A binder at this site has to hold a largely helical surface of alanine, proline, valine and leucine side chains, interrupted by a few neutral polar groups and a short strand. Such chemistry offers little to pair a charge with, and burying a polar group without a partner is generally costly. The target is a bacterial type II haloacid dehalogenase, and the design is a 67-residue minibinder. All structures and binding effects described here are model predictions, not experimental results.

Target sequence: MAPIRGYVFDAYGTLFDVHSVIEAGRAITADPATLSATWRQKQLEYTWLRALMGRYEDFWAVTEAALRYAIRRLGLAATDAQVRRLMDAYLTLACFPEVTAALERLAPRPRAILSNGAPRMLAAAVASGGLGPHLQHVLSVDAVKTYKPSPLVYALGPTAMNIPAGELLFVSSNAWDVAGAQAFGYQVAWCNRAGAPAEELGLRAHFEITRLDQLPT

Starting binder: SLTPAEQRELDALKRVRRILVEYVRRKAAEDSGDDDPENDALKIYDLSDPRYVVVVSRQIARVEALA

Here is the predicted structure of the unmutated complex.
Amino acid sequence: MAPIRGYVFDAYGTLFDVHSVIEAGRAITADPATLSATWRQKQLEYTWLRALMGRYEDFWAVTEAALRYAIRRLGLAATDAQVRRLMDAYLTLACFPEVTAALERLAPRPRAILSNGAPRMLAAAVASGGLGPHLQHVLSVDAVKTYKPSPLVYALGPTAMNIPAGELLFVSSNAWDVAGAQAFGYQVAWCNRAGAPAEELGLRAHFEITRLDQLPT
Amino acid sequence: SLTPAEQRELDALKRVRRILVEYVRRKAAEDSGDDDPENDALKIYDLSDPRYVVVVSRQIARVEALA
């Protein structure tokens, strides 16, 4: 395998812990885990559907549409203000405990985010998580108006970093995202925080880890 | 000739370059005032920076050379 000259990270669930978004759901349900699972599934489903339909909306809009569906699907009630507060929880995320130190260990190689998140969502998360000093690029799919796992999205990494995809390590907690990046030509690490089974997409990550401090240097 | 994977990479990079050229063109046509200094921190997302066109062009040349 080629030497790794840089690192490209997924954001939500990889660098940023969405636990506080899950807990915010207690405002409208006694079962925030079920709300979060439904919300996340529809959020991802809507990114794929909108990409396939050619009817792009940014991730803020997609996330709200998914939340409103999840509220109705689960028979919950929420005011517009409660919906807004749940959405705003995405703007104040913390990093997972090992993330800052792991990014430091990878210096001086360039490190970037590549995410479905809208630019303002990513700017807020990076600021709230204190990651700005550790990142040379923060890349949103909004630049190309489609979603992962489109090859157009993954092309942003080599474009921004001036490093061929085969010399970049793409890191994501989402196995489907790892598969998409690998299909494009990245070396890939699956950060399987949840202990989930691998996706049945015919691809296998070069590295499987459970925390970012386990990344090869 | 390129492998199917290399061809997908090349096609995607060329599409990215077209998008970036358009962002640079629109920025130049719209820019008649001062840059907002508070928005400089947001320039890590600013694809109208012409440096990205240079970089993606280098990546396209790299992949074309594999043919």

In the starting model, the binder meets the target through helix 1, helix 3 and the loop ahead of helix 3. Each round mutates the parent sequence, meaning the best design up to that point, and is judged against it. Target residues are labelled as such, and all others belong to the binder.

Round 1 looks at L13F, and the predicted call is much weaker binding. L13, on helix 1, only grazes target A155 and T159, yet with phenylalanine there the binder has no reliable placement. A rigid ring may not fit the space, or may disturb the binder's own packing. The parent keeps L13.

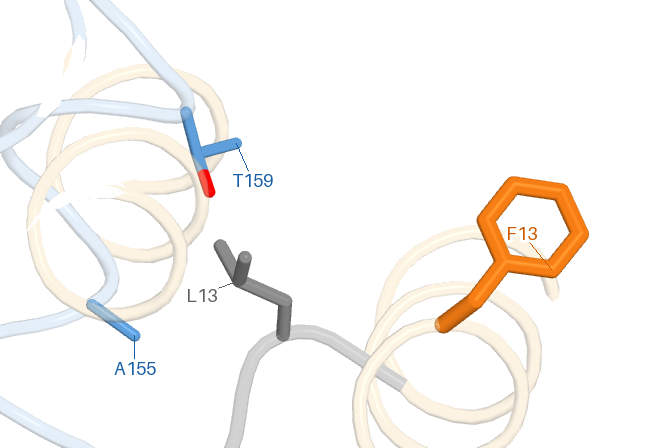
L13F is laid onto the parent's pose beside target A155 and T159, with the old side chain gray, the new one orange and target residues blue. Only one of the repeated predictions is pictured each time, with dashes for its possible hydrogen bonds; the discussion ignores those that don't recur across predictions.

Against the parent sequence, Y52A in round 2 is predicted to make a far poorer binder. Y52, on helix 3, rests against target A160, and the alanine variant cannot be placed with confidence. An aromatic ring can cover a small target side chain broadly, and a methyl group probably leaves that space empty. Y52 stays.

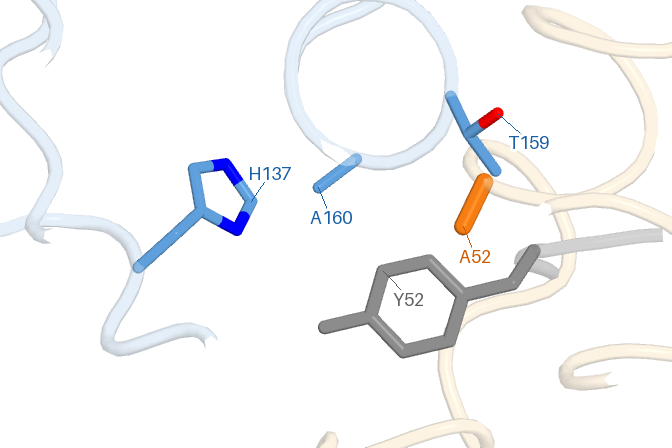
Y52A is overlaid on the parent's pose, with target H137, T159 and A160.

In round 3, A12L/I44V is expected to lose heavily on binding. In the parent, A12 of helix 1 sits against target P151 and the loop residue I44 against target V138, while the variant has no dependable pose. Leucine could crowd the first contact and the shorter valine could loosen the second, but their effects cannot be separated. Neither is kept.

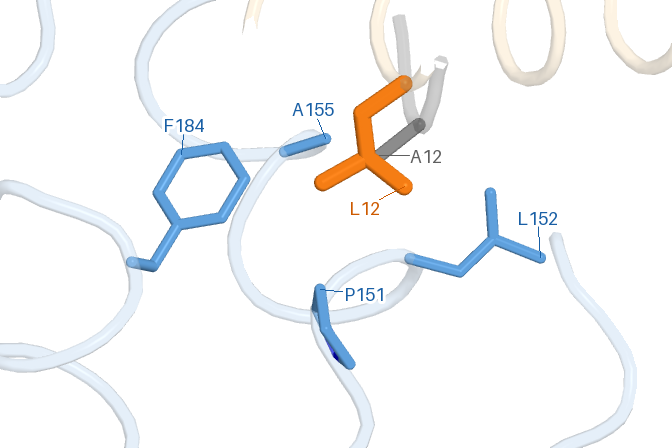
A12L is shown with target P151, L152, A155 and F184.

The computed binding verdict on V55M in round 4 is an improvement. V55, on helix 3, contacts target T159 and N162, whereas M55 retains only the contact with target N162. The flexible, unbranched methionine may fit better, and it generally suits a helix more than valine does, but the contacts alone do not explain the gain. V55M enters the parent sequence.

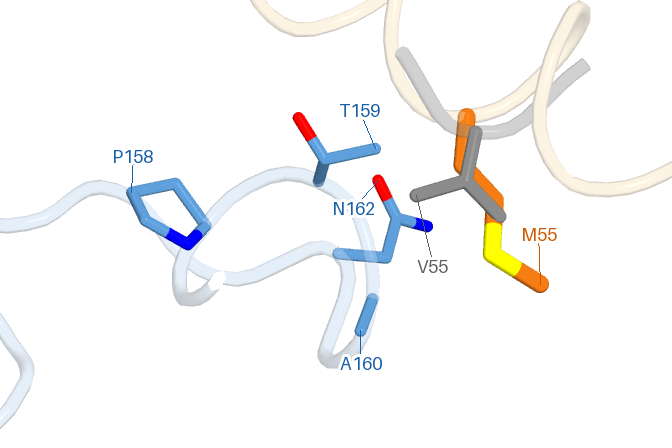
V55M is shown with target P158, T159, A160 and N162.

Round 5 flags R15E for a predicted affinity gain. Both side chains lie against target L152 from helix 1, presumably through their methylene groups, so the contact survives the charge reversal. Elsewhere, a backbone hydrogen bond between Y45 and target V138 is lost. Glutamate may relieve repulsion in a helix rich in arginine and lysine, though no new contact accounts for the result. R15E is carried forward.

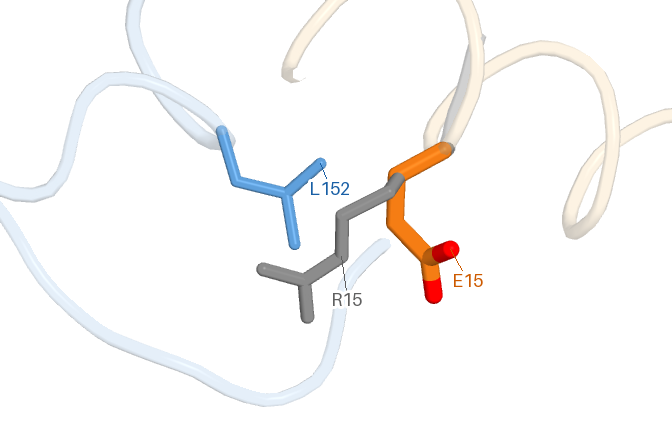
R15E is shown beside target L152.

Round 6 examines Q59R, which is predicted to reduce binding sharply. Q59, on helix 3, leans on target P158 and hydrogen-bonds to target N162. With arginine, no convincing bound arrangement emerges. Its longer, charged side chain can donate hydrogen bonds but cannot accept them, and is probably a poor substitute for the amide. Q59 remains.

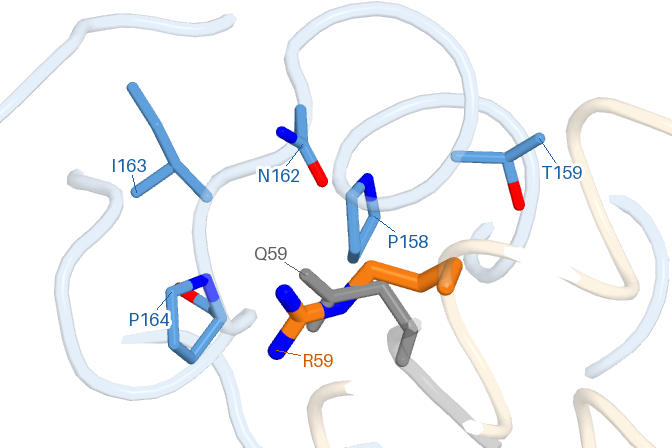
Q59R is shown with target P158, T159, N162, I163 and P164.

Q59A, in round 7, is predicted to leave the binder far weaker than the parent sequence. The pose is again uncertain, and alanine has neither glutamine's reach toward target P158 nor a polar group for target N162. Since both a longer and a shorter residue fare badly, the position appears to need glutamine's particular length and chemistry. The parent is unchanged.

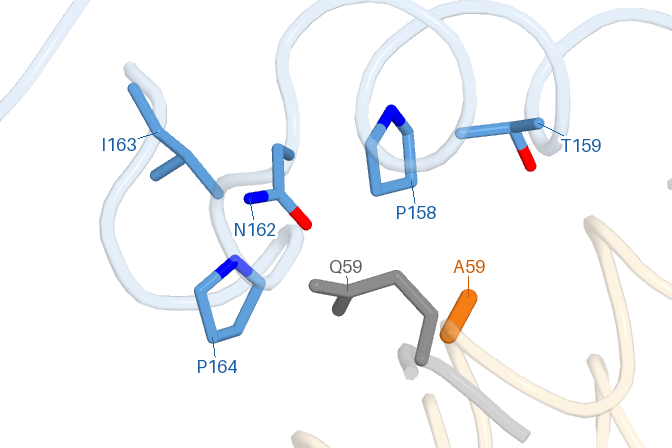
Q59A is shown with target P158, T159, N162, I163 and P164.

In round 8, E15L loses to the parent by a wide margin in modelled binding. Leucine touches target L152 just as glutamate does, so the contacts offer no explanation. Pairing leucine with leucine looks attractive, but the preference for glutamate over both arginine and leucine suggests that negative charge matters more here. E15 is retained.

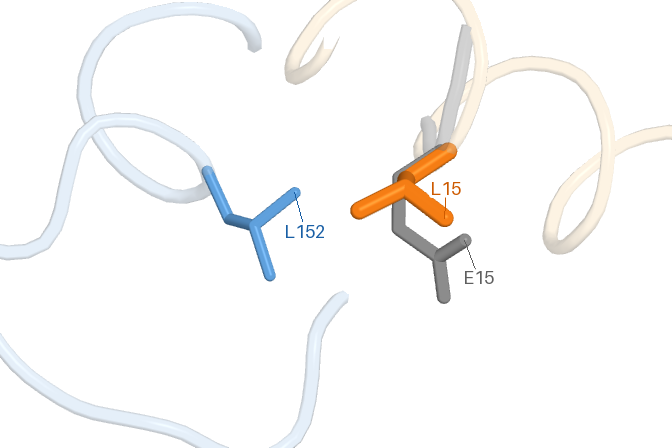
E15L is shown beside target L152.

For E9Y/V16N in round 9, the predicted verdict is much worse binding. These helix 1 positions normally meet target F184, through E9, and target L152 and T159, through V16. The variant gives no trustworthy pose. Placing an asparagine amide against a mostly nonpolar patch is a plausible cost, although the bulky tyrosine could also be responsible. Both mutations are dropped.

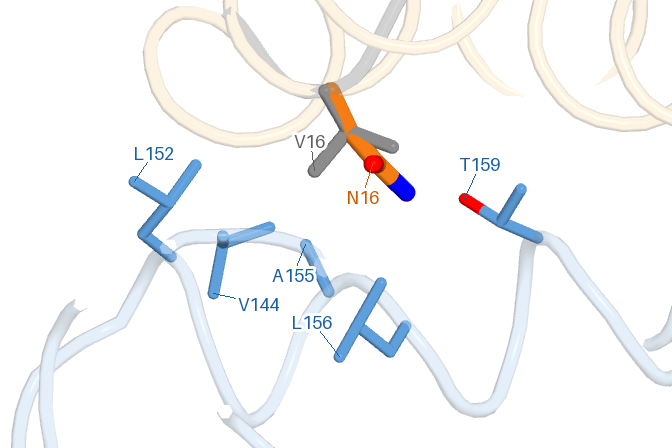
V16N is laid onto the parent's pose, with target V144, L152, A155, L156 and T159.

The flag on I19M in round 10 is a large predicted affinity loss. Methionine preserves this helix 1 position's contact with target V144, and L47 gains one with target L156. However, V16 leaves target T159, M55 leaves target N162, and Y23 loses its hydrogen bond to the backbone of target A143. Changes this widespread suggest that the branched isoleucine helps seat the whole binder. I19 stays.

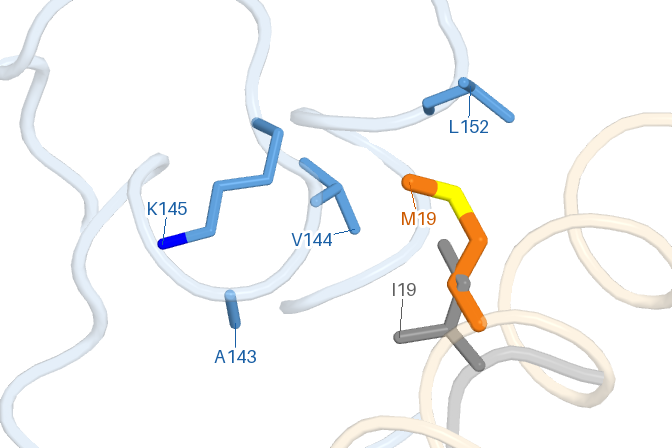
I19M is shown with target A143, V144, K145 and L152.

Round 11 turns to L13A, and the computed call is greatly reduced binding. Leucine's light contact with target A155 and T159 gives way to a complex that cannot be modelled reliably. With phenylalanine also disfavored, L13 seems to fill a space of a particular size, perhaps supporting the binder's fold more than the interface itself. The mutation is not kept.

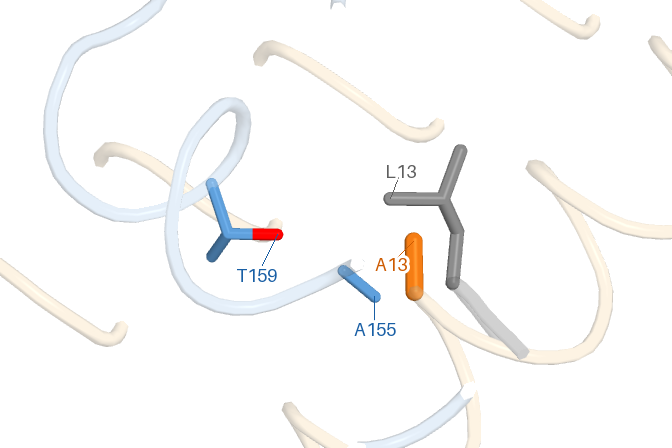
L13A is shown with target A155 and T159.

Relative to the parent sequence, L20N in round 12 is predicted to give a poorer binder. L20, on helix 1, just brushes target T159, and asparagine makes no consistent target contact. V16 loses target T159, Y23 loses its hydrogen bond to target A143, and M55 moves from target N162 to target A160. A polar residue here may unsettle the packing that positions the helices. L20 remains.

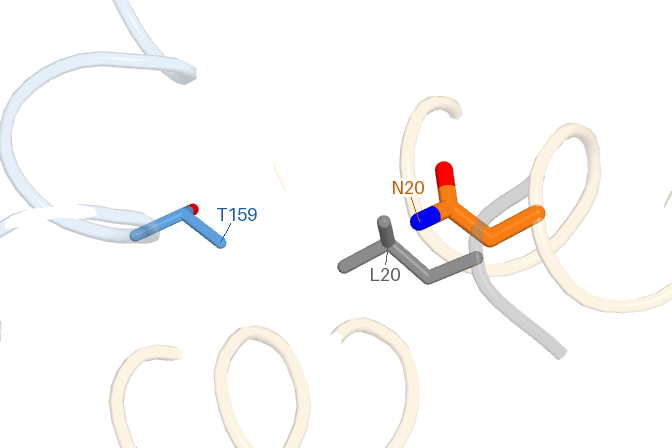
L20N is shown beside target T159.

In round 13, A12T/R58K is expected to fall far behind the parent on binding. T12 keeps alanine's contact with target P151 and adds target L152 and F184, while K58 on helix 3, like arginine, scarcely reaches target N162. Meanwhile E9, V16 and M55 lose their contacts with target F184, T159 and N162, respectively. Threonine may wedge helix 1 out of position, but its effect is not isolated. Neither mutation is adopted.

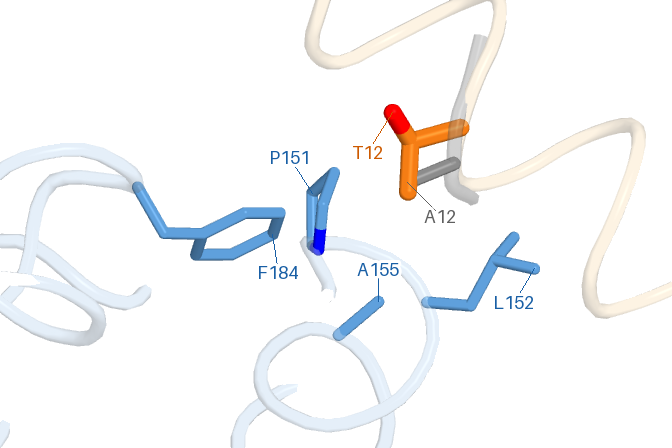
A12T is shown with target P151, L152, A155 and F184.

The modelled verdict on R58Q in round 14 is improved binding. Where arginine makes only glancing contact with target N162, glutamine forms a hydrogen bond to it. Amides can pair as donor and acceptor without burying a charge, which probably explains the gain. R58Q joins V55M and R15E in the parent sequence.

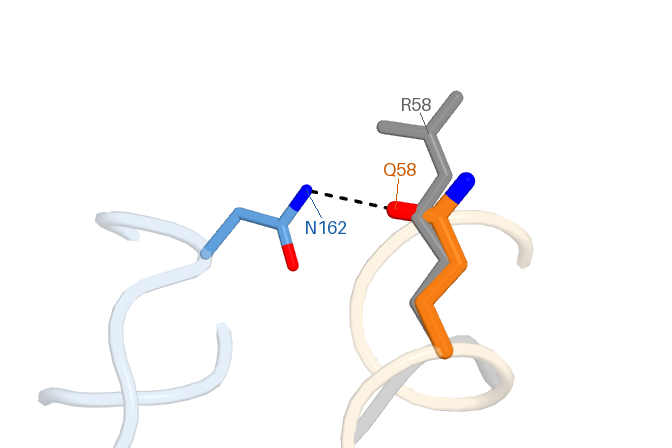
R58Q is shown beside target N162.

Round 15 flags A12L/Y45V for a large loss of predicted affinity. L12 extends from target P151 to target L152 and F184. In the loop, Y45 only skims target P119 and V138, whereas V45 lies against target H137 and L139 and makes a backbone hydrogen bond with target V138. K43 also pairs with that backbone and L42 reaches target A123 and A127, while Q59 comes off target P158.

The added contacts therefore do not make a better design. Every variant that enlarges A12 fares badly, which points to crowding, although each carries a second mutation. The parent is unchanged.

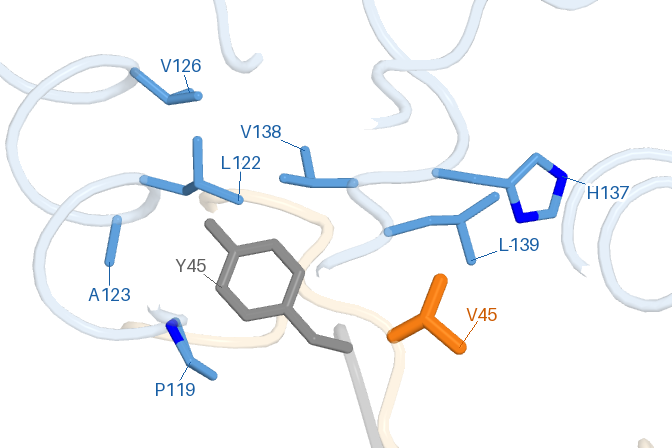
Y45V is shown with target P119, L122, A123, V126, H137, V138 and L139.

Round 16 looks at E15L again, now alongside Q58, and the predicted call is reduced binding, though by less than before. Position 15 still contacts target L152. R8 gains a hydrogen bond to the backbone of target A183, and Q59 shifts its packing from target P158 to target N162. These shifts do not clearly explain the loss, but glutamate is preferred in both backgrounds and stays.

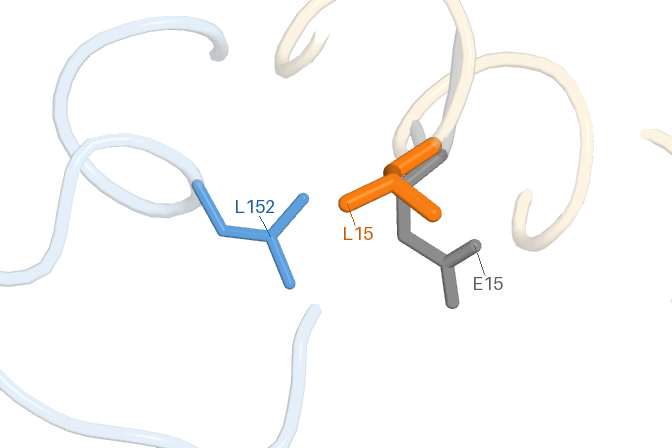
E15L is shown next to target L152.

Against the parent sequence, Y23R/Y45R in round 17 is predicted to make a better binder. R23, on helix 1, keeps tyrosine's hydrogen bond to the backbone of target A143 and also packs against that residue. R45 replaces tyrosine's marginal contacts with a hydrogen bond to the backbone of target Q136, packing against target H137 and L139, and backbone pairing with target V138. Nearby, L42 settles onto target A123, V126 and A127.

Arginine plausibly suits these sites because its long stem can lie on nonpolar surface while its tip reaches backbone carbonyls. The gain belongs to the pair, and both mutations are carried forward.

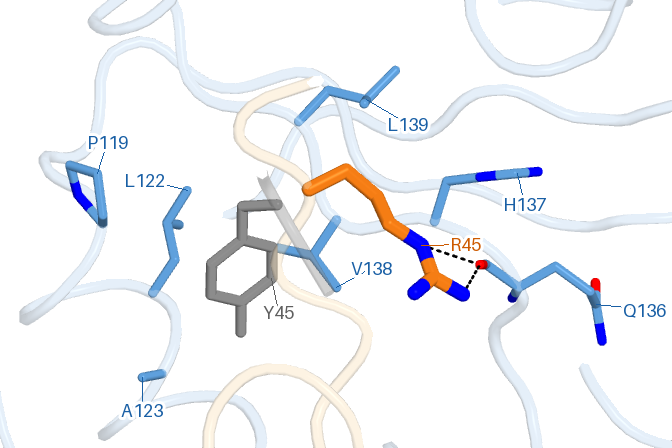
Y45R is shown with target P119, L122, A123, Q136, H137, V138 and L139.

In round 18, I44W loses to the parent on predicted binding. I44 nestles among target L122, A123 and V138, while tryptophan makes only faint contact with target H137 and V138. L42 also loses its hold on target A123, V126 and A127. The indole is probably too large for the space and displaces the neighboring segment. I44 is retained.

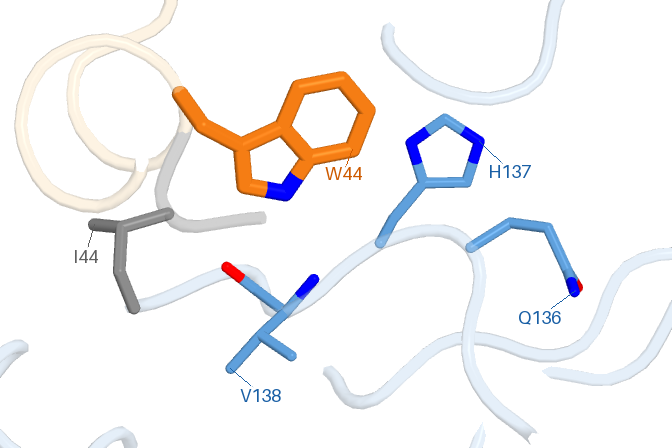
I44W is shown with the old binder laid onto the new pose, beside target Q136, H137 and V138.

The best design overall is the round 17 variant, which carries R15E/Y23R/Y45R/V55M/R58Q. It ranks far above the start in predicted binding, and its interface is modelled with confidence.

Final binder: SLTPAEQRELDALKEVRRILVERVRRKAAEDSGDDDPENDALKIRDLSDPRYVVMVSQQIARVEALA

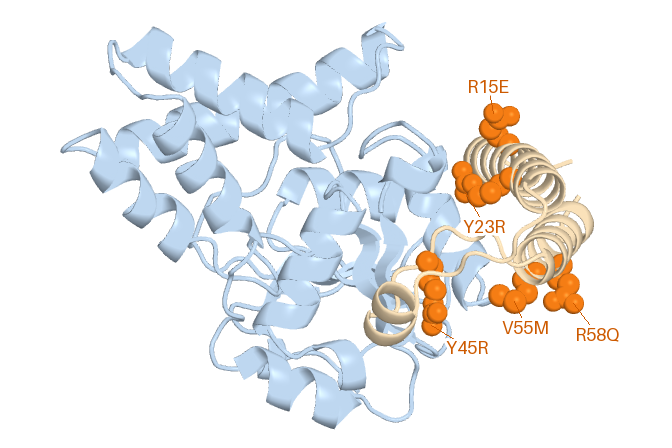
The whole final complex is shown with the target pale blue, the binder pale orange and the side chains that differ from the start as orange spheres.

On helix 1, the predictions favor closely sized nonpolar side chains: a small A12 against target P151, V16 against target L152, L156 and T159, and the branched I19 against target V144. Charged residues accompany them, with E9 on target F184, E15 on target L152 and R23 bonding to the backbone of target A143. Leucine is preferred at 13 and 20 despite little direct contact.

From the end of helix 2 into the loop, the favored arrangement has aliphatic L42 and I44 on the patch around target A123, with K43 and R45 pairing their backbones with target V138. On helix 3, the models prefer aromatic Y52 on target A160, flexible M55 beside it, and glutamines at 58 and 59 hydrogen-bonding to target N162. V56 and R62 contact target T159 and P164 but are not varied, and the preferences at 9, 12, 16, 23 and 45 rest only on paired mutations.

The predictions argue against enlarging 12 or 44, resizing 13 or 59, trimming 52, and placing leucine at 15, methionine at 19 or asparagine at 16 or 20. They favor nonpolar groups that fit the available space and polar groups that reach a partner, and they give little reason to pursue extra contacts at the expense of the existing fit.